The target was a chromosome partitioning protein from Paracoccaceae, possibly a single domain of it, with the sequence: MSTKTPILIAAMNRKGGIGKTTLVRALTSAIVHAGKSVLLIDTDPNRALISWQLRAQEAGFGSPLMSCKETLDMDVLNTMLDEAFDAGAVDFIIIDTQGGGGVWADTIAAQVHIIVAPVILARTDVEDSLKSFAWYQRLADRVDQPELLPKYCSVITKFDSKTRSGESKLRQTEQQHLLTVAQKLKPLSYALRLRPAYQDMDETGLLGEIARRMREEANVLKRGQAVRFEEALQEATYVLNELLAEGSGVSFDPEAAHA

The starting binder was a nanobody, numbered here sequentially rather than by an antibody convention: EVQLVESGGGLVQPGRSLTLSCAASGFIFVIYVMGWYRQAPGKQRELVAAILNYKTAYIDSVRGRFTISRDNAKNSIYLQMNSLRPEDTALYYCARWHLYSSVNSPGSYWGQGTQVTVSS

Predicted complex (target, then binder):
Amino acid sequence: MSTKTPILIAAMNRKGGIGKTTLVRALTSAIVHAGKSVLLIDTDPNRALISWQLRAQEAGFGSPLMSCKETLDMDVLNTMLDEAFDAGAVDFIIIDTQGGGGVWADTIAAQVHIIVAPVILARTDVEDSLKSFAWYQRLADRVDQPELLPKYCSVITKFDSKTRSGESKLRQTEQQHLLTVAQKLKPLSYALRLRPAYQDMDETGLLGEIARRMREEANVLKRGQAVRFEEALQEATYVLNELLAEGSGVSFDPEAAHA
Amino acid sequence: EVQLVESGGGLVQPGRSLTLSCAASGFIFVIYVMGWYRQAPGKQRELVAAILNYKTAYIDSVRGRFTISRDNAKNSIYLQMNSLRPEDTALYYCARWHLYSSVNSPGSYWGQGTQVTVSS
Repeated sequence: MSTKTPILIAAMNRKGGIGKTTLVRALTSAIVHAGKSVLLIDTDPNRALISWQLRAQEAGFGSPLMSCKETLDMDVLNTMLDEAFDAGAVDFIIIDTQGGGGVWADTIAAQVHIIVAPVILARTDVEDSLKSFAWYQRLADRVDQPELLPKYCSVITKFDSKTRSGESKLRQTEQQHLLTVAQKLKPLSYALRLRPAYQDMDETGLLGEIARRMREEANVLKRGQAVRFEEALQEATYVLNELLAEGSGVSFDPEAAHA
Repeated sequence: EVQLVESGGGLVQPGRSLTLSCAASGFIFVIYVMGWYRQAPGKQRELVAAILNYKTAYIDSVRGRFTISRDNAKNSIYLQMNSLRPEDTALYYCARWHLYSSVNSPGSYWGQGTQVTVSS
């Protein structure tokens, strides 16, 4: 029997927090919507990801394609990874990492295929994201084969995309932050916009399951509200597809030139 | 117990191909860098190719000629060596190590080696 090799993603943020967790849940929603299976591994002592998965499952907004485990122990994490790779039963593994750097972060970075990191276009958040990227750049000095390090993909989150027809475009400070982020982090082209649908996802469960439930409502107005979740899901799908695309993000891999 | 067992070496003519295999056991296979080192007579051991997940690394002299691959189900790695040259003659070692550690660190392991000889 062919053995599937899961795609291993680490969601990293220097401080941890809500931006990273929303990104993980949006990506998970997109994976499940594509009919793919995902194992979430919550390594944050706040347990926000596993709590969300349990709430979603209990309320009927989960999926048999999504499972979640938790650990604060690297040996246990390595065992979970080994078991998942040996079983070949999941398409994706997403490790929600605690922030702070150190041996934990270095070890995770050395084991994953992709690092995904959120960026919010606010001064403190941009400064933290730049520090996280600097940590990634310095990993090259700490390993013998830097080309084996995962790619680092920055994703702009909570992006306020008010249109000209509704309100002003980006504020001047956000425009400056966007230019800095574009130049220094080379973020993905797709962002997660500031949407109430992501907050509802964080409260309730998978975007696709929320939309499905709303499409089944007897009330025609409630069925029409499903579109907001479907739009958020499509946006998360664009981010996921770009995250997986060859050449996205930043890496030390000279194979971008291909032999 | 960690074991790395190489096979597939031999005597071949220049321009020919060989496939080396390394069977691994006794450790969590998927979290380590696996790779091939070689040692020619009178020279120091040098990296040839390494693999971690989907990413590979090669020294310049073999890039485009050698391909490292990994089969997680069989706990094995392979080195496909094409267009062999006399300077590829060496004892080839399978090794495993953590990416953030040197291959010479105490936690690294080596196999016994398999001889490749490229000669007219």

The site spanned several target helices and neighbouring loops, where hydrophobic residues such as Phe85, Ala110, Val143 and Leu148 lay among polar ones such as Asp82, Gln111, His113 and Gln145. All structures and outcomes below were computed, and none was confirmed by experiment.

The first mutant changed binder tyrosine 100, which rested against target Val143 from CDR3, to proline. Predicted binding was sharply reduced, and the nanobody could not be placed reliably. Proline removes both the aromatic ring and the backbone NH while restricting the loop, and any of these may have mattered.

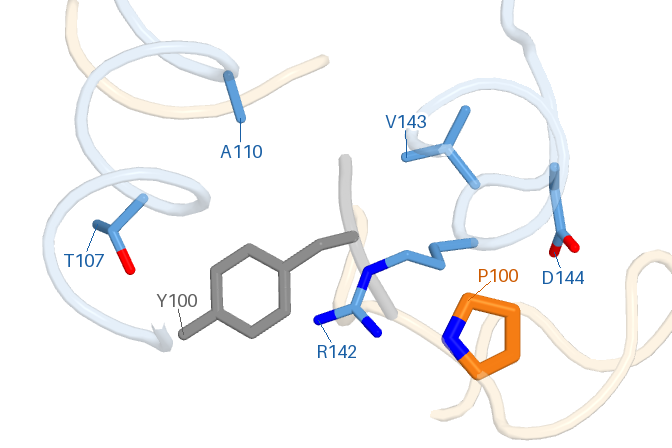
Tyrosine 100 to proline, overlaid on the earlier pose near target Arg142 and Val143, with the old side chain gray, the new one orange and target residues blue. Throughout, dashed lines are the polar contacts of just the one model drawn; some don't hold up in repeat predictions, and the text doesn't count them.

In CDR2, lysine 55 to valine was paired with threonine 56 to methionine. Lys55 had touched target Leu148 and formed a salt bridge with Asp253, while Thr56 only grazed Glu147 and Leu148. The modelled interface deteriorated severely, leaving the pose uncertain. Losing the long, charged lysine was a plausible cause, though the edits were not separated.

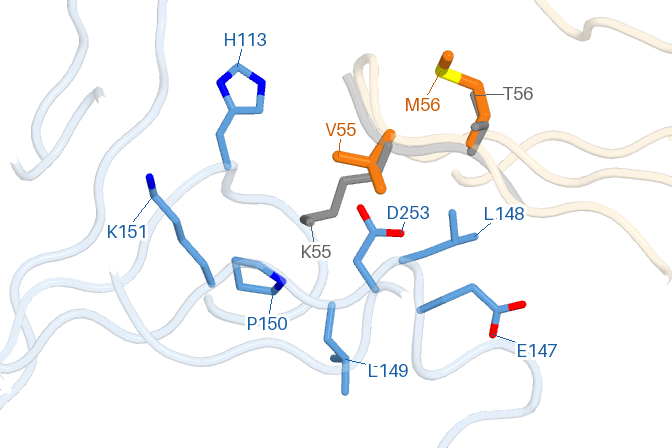
Lysine 55 to valine and threonine 56 to methionine, overlaid on the earlier pose near target Glu147, Leu148 and Asp253.

Tyrosine 100 to arginine replaced the ring beside target Val143 with a flexible cation. This was predicted to be highly damaging, and no dependable complex emerged. Together with the proline result, it suggested that the tyrosine side chain itself was useful.

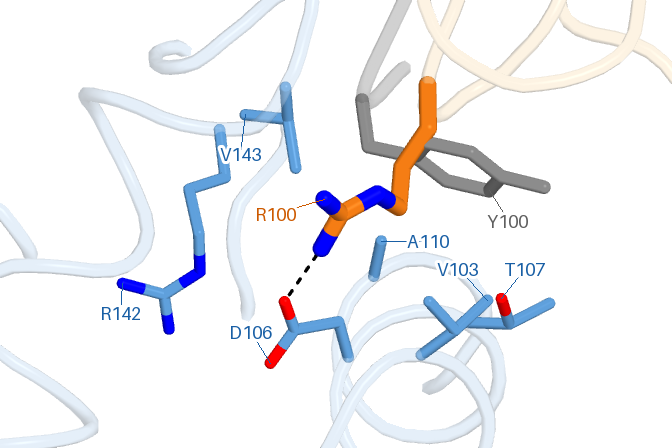
Tyrosine 100 to arginine, near target Asp106, Arg142 and Val143.

The next mutant combined tyrosine 58 to lysine in CDR2 with tryptophan 97 to tyrosine in CDR3. Tyr58 had made no consistent contact, whereas Trp97 hydrogen-bonded to target Gln145. By the model, the mutant was far less likely to bind. Its placement was unresolved, so loss of the indole's bond remained only one possible explanation.

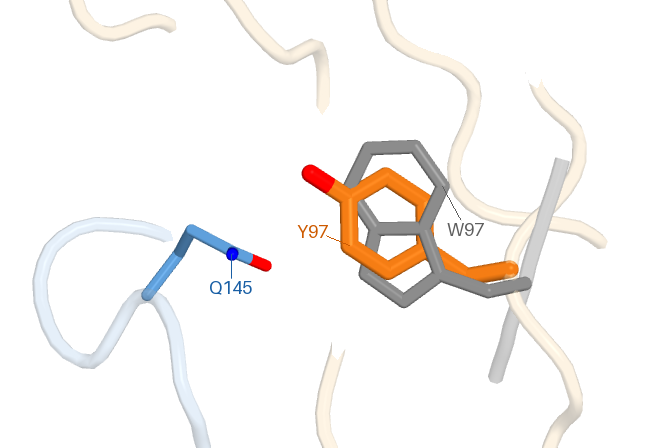
Tryptophan 97 to tyrosine, overlaid on the earlier pose beside target Gln145.

In CDR1, isoleucine 31, which lay against target Asn78, was changed to tyrosine. Predicted binding was improved, and this became the working design. Tyr31 met target Asp106, Thr107 and Ala110 and hydrogen-bonded to the side chain and backbone of Thr107. A ring tipped with a hydroxyl probably suited this partly polar helix. Nearby, binder Asn53 moved its hydrogen bond from the backbone of target Gln111 to that of Ala110.

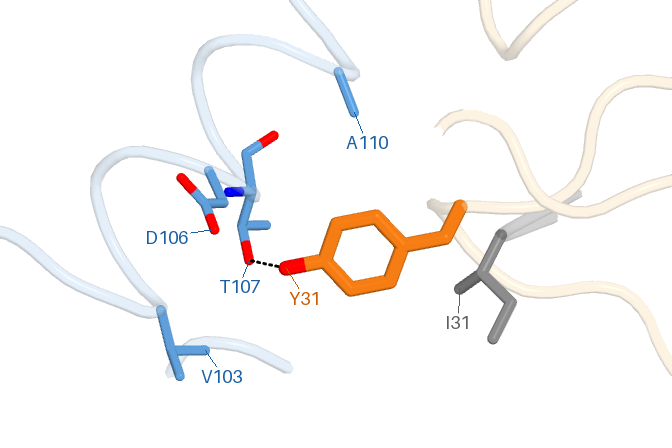
Isoleucine 31 to tyrosine, with the old binder overlaid on the new pose near target Asp106, Thr107 and Ala110.

Lysine 55 was then changed to arginine. In the working design, the lysine lay among target Gln111, Val112, His113 and Leu148, hydrogen-bonding to the backbone of Ala109, Ala110, Val112 and Leu148. The modelled interface deteriorated greatly, with no trustworthy pose. In these surroundings, the broad guanidinium group may not have fitted where the compact amine had.

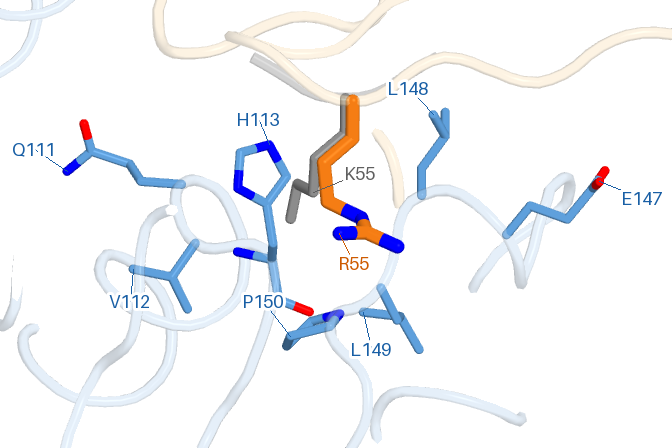
Lysine 55 to arginine, overlaid on the earlier pose near target Val112, His113 and Leu148.

Another mutant joined lysine 55 to arginine with serine 101 to arginine. Lys55 held the same backbone bonds, and Ser101 in CDR3 only brushed target Arg142 and Asp144. Predicted binding was again much reduced and the arrangement uncertain. The edit at 55 could have accounted for this alone, so little was learned about 101.

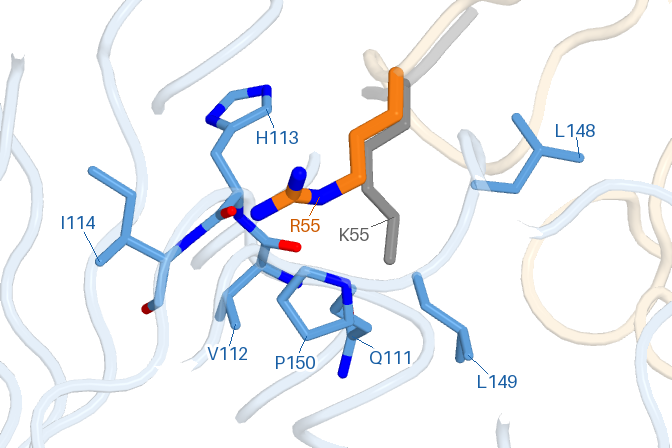
Lysine 55 to arginine in the double mutant, overlaid on the earlier pose near target Gln111, His113 and Leu148.

Asparagine 53 to histidine was next combined with lysine 55 to arginine, replacing CDR2 residues that both bonded to the backbone of target Ala110. The pair was predicted to be strongly damaging. His53 touched target Phe85 and Gln111, and Arg55 bonded to the backbone of His113, Leu148 and Leu149. Binder Tyr31 lost its contact with target Asp106 and its bond to the Thr107 backbone, but the contacts did not clearly explain so large a decline.

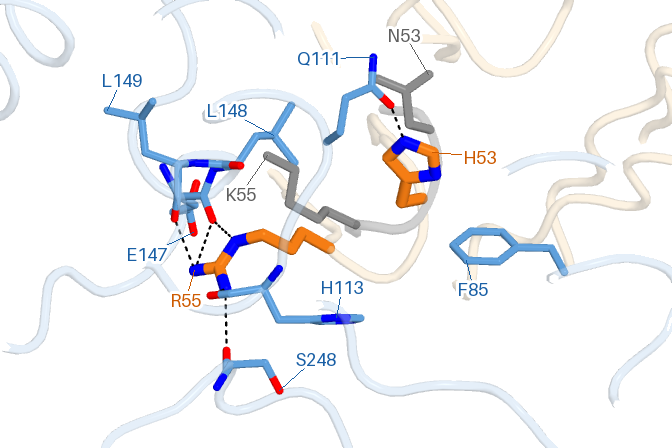
Lysine 55 to arginine and asparagine 53 to histidine, near target Phe85, Gln111, His113 and Leu148.

Tyrosine 31 to phenylalanine came with tyrosine 100 to histidine. Tyr31 had bonded to target Thr107, while Tyr100 bonded to the Asp106 backbone and lay against Leu139, Arg142 and Val143. The model made this mutant much less likely to bind and gave it no reliable orientation. The missing hydroxyl at 31, the smaller ring at 100, or both may have been responsible.

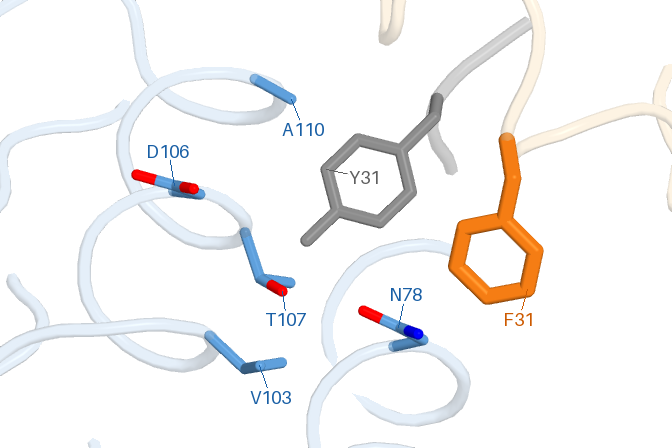
Tyrosine 31 to phenylalanine, overlaid on the earlier pose near target Asp106, Thr107 and Ala110.

Three CDR2 edits followed together: leucine 52 to tyrosine, tyrosine 54 to histidine and alanine 57 to tyrosine. Leu52 had touched target Ala110 and Leu148, and Ala57 had touched Glu147 and Leu148. Tyr54 had nestled against target Leu8, Leu81, Phe85 and Gln111 and bonded to Asp82. Predicted binding was greatly reduced, and the pose was ill defined. The added rings may have crowded Leu148, or histidine may have covered the hydrophobic patch poorly.

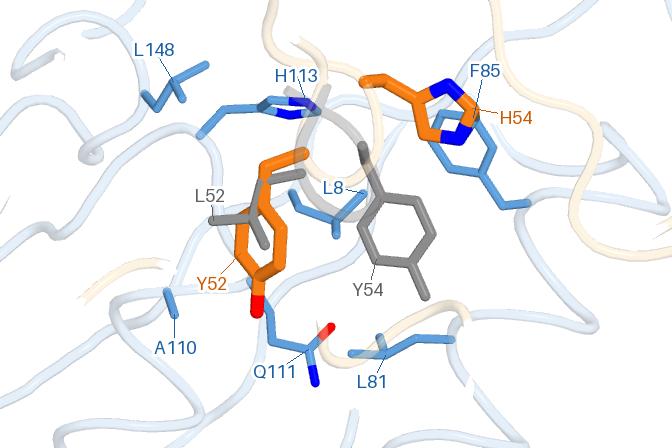
Tyrosine 54 to histidine and leucine 52 to tyrosine, near target Leu8, Phe85, Ala110 and Leu148.

A further mutant combined asparagine 53 to histidine, lysine 55 to arginine and alanine 57 to valine. Asn53 and Lys55 had bonded to target backbone around Ala110, and Ala57 had adjoined Glu147 and Leu148. The modelled interface improved, and all three edits entered the working design. In a shifted pose, His53 bonded to target His113 and the Gln111 backbone, Arg55 bonded to the backbone of Val112, His113, Leu148 and Leu149, and Val57 reached Gln145 as well as Glu147 and Leu148. Only Val57 distinguished this mutant from the unfavourable His53 and Arg55 pair, so its modest extra bulk probably supported a pose that suited them.

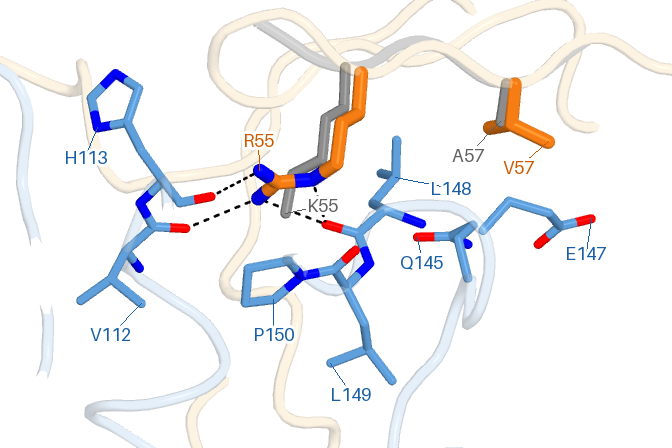
Lysine 55 to arginine and alanine 57 to valine, with the old binder overlaid on the new pose near target His113, Gln145 and Leu148.

Leucine 52 to isoleucine, histidine 98 to tyrosine and serine 101 to lysine were then made together. Leu52 had contacted target Leu148, His98 in CDR3 had touched Thr107 and bonded to Gln111, and Ser101 had bonded to the Arg142 backbone. The combination was predicted to be very damaging, with no credible placement. Tyrosine may have been too large at 98, although neither other edit could be excluded.

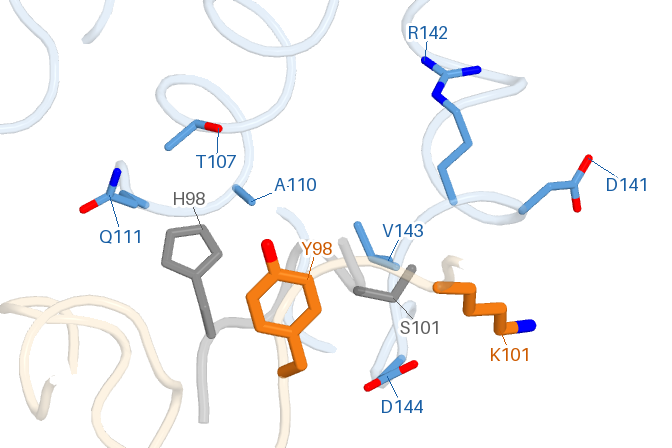
Serine 101 to lysine and histidine 98 to tyrosine, near target Thr107, Gln111 and Arg142.

Histidine 53 to asparagine and histidine 98 to asparagine replaced rings that lay against target His113 and Thr107, respectively, in residues that both bonded to Gln111. By the model, binding became far less likely, and the geometry was left in doubt. Asparagine can also form hydrogen bonds, so the reach or surface of one or both rings may have mattered.

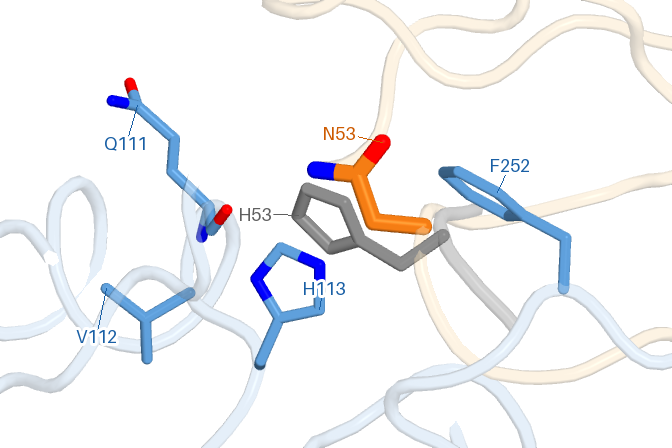
Histidine 53 to asparagine, overlaid on the earlier pose near target Gln111, Val112 and His113.

Valine 30 to phenylalanine in CDR1 was paired with serine 101 to arginine. Val30 had touched target Phe85, and Ser101 had bonded to the Arg142 backbone. The pair was predicted to be advantageous and was carried forward. Phe30 spread across target Thr5, Pro6, Leu8, Phe85 and His113, whereas Arg101 merely skimmed Asp144. Better filling of this largely nonpolar patch seemed the likelier cause, although neither edit was tested alone.

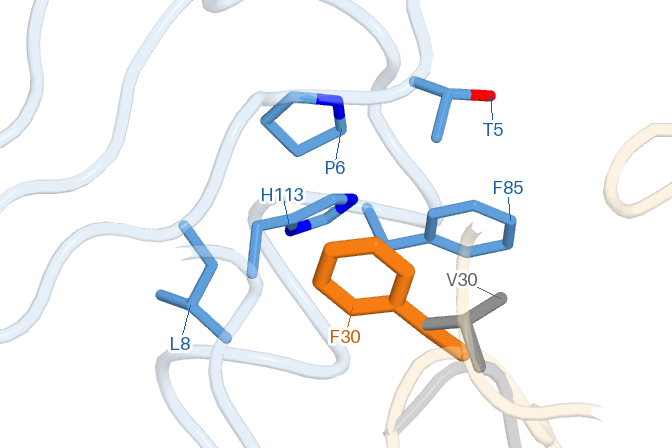
Valine 30 to phenylalanine, among target Thr5, Pro6, Leu8, Phe85 and His113.

Phenylalanine 30 to serine was combined with two reversions, histidine 53 to asparagine and arginine 55 to lysine. The old residues had covered, respectively, the target's Phe85 patch, Gln111 to His113, and Leu148 to Pro150. The modelled interface deteriorated markedly. The pose moved, and Ser30 bonded to target Asp82, while Asn53 and Lys55 kept the bonds to target backbone but no longer lay against Val112 and Pro150. Reduced packing was the probable cause, though it could not be assigned to one edit.

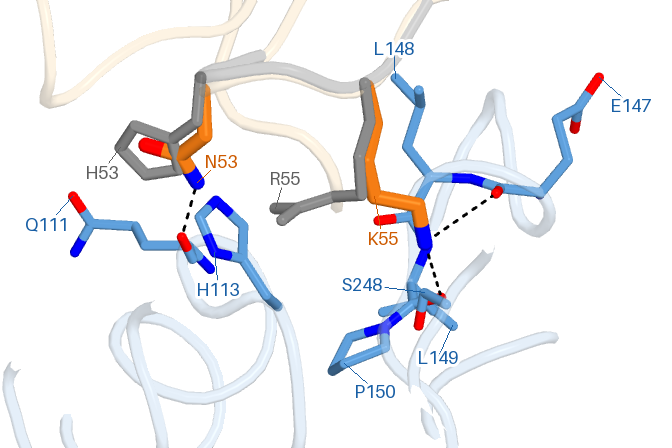
Arginine 55 to lysine and histidine 53 to asparagine, with the old binder overlaid on the new pose near target Gln111, His113 and Leu149.

The best design therefore carried Phe30, Tyr31, His53, Arg55, Val57 and Arg101, and its predicted binding was greatly improved over the start, with a confidently modelled interface. Its sequence was: EVQLVESGGGLVQPGRSLTLSCAASGFIFFYYVMGWYRQAPGKQRELVAAILHYRTVYIDSVRGRFTISRDNAKNSIYLQMNSLRPEDTALYYCARWHLYRSVNSPGSYWGQGTQVTVSS

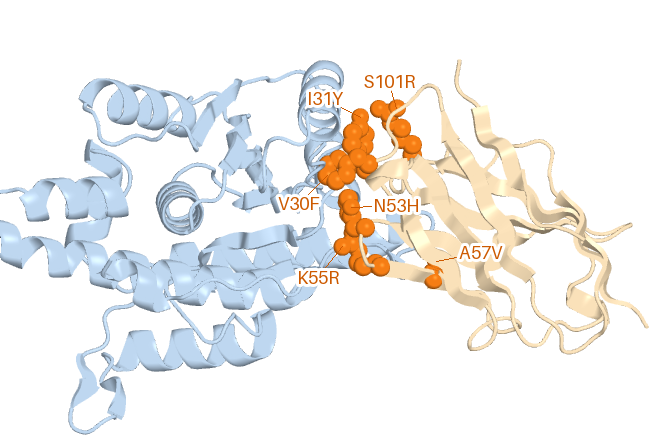
The final complex, with the target pale blue, the binder pale orange and side chains that differ from the start as orange spheres.

Overall, the predictions favoured a binder that covered the target's hydrophobic patches and hydrogen-bonded to their edges. In CDR1, this meant an aromatic ring at 30 against target Leu8 and Phe85, and tyrosine at 31, which ended up bonded to Asp82. In CDR2, it meant histidine at 53 beside target His113, arginine at 55 reaching the Leu149 backbone, and a small branched residue at 57 against Leu148, taken as a set. In CDR3, the predictions favoured retaining Trp97, His98 and Tyr100, ring-bearing residues that bonded to target Gln145, Gln111 and Asp106, alongside the unedited hydrophobic Leu99. They disfavoured proline or arginine at 100, arginine at 55 without its partners, and combinations that put bulky rings at 52 and 57 or shrank the side chains at 30, 53 and 55.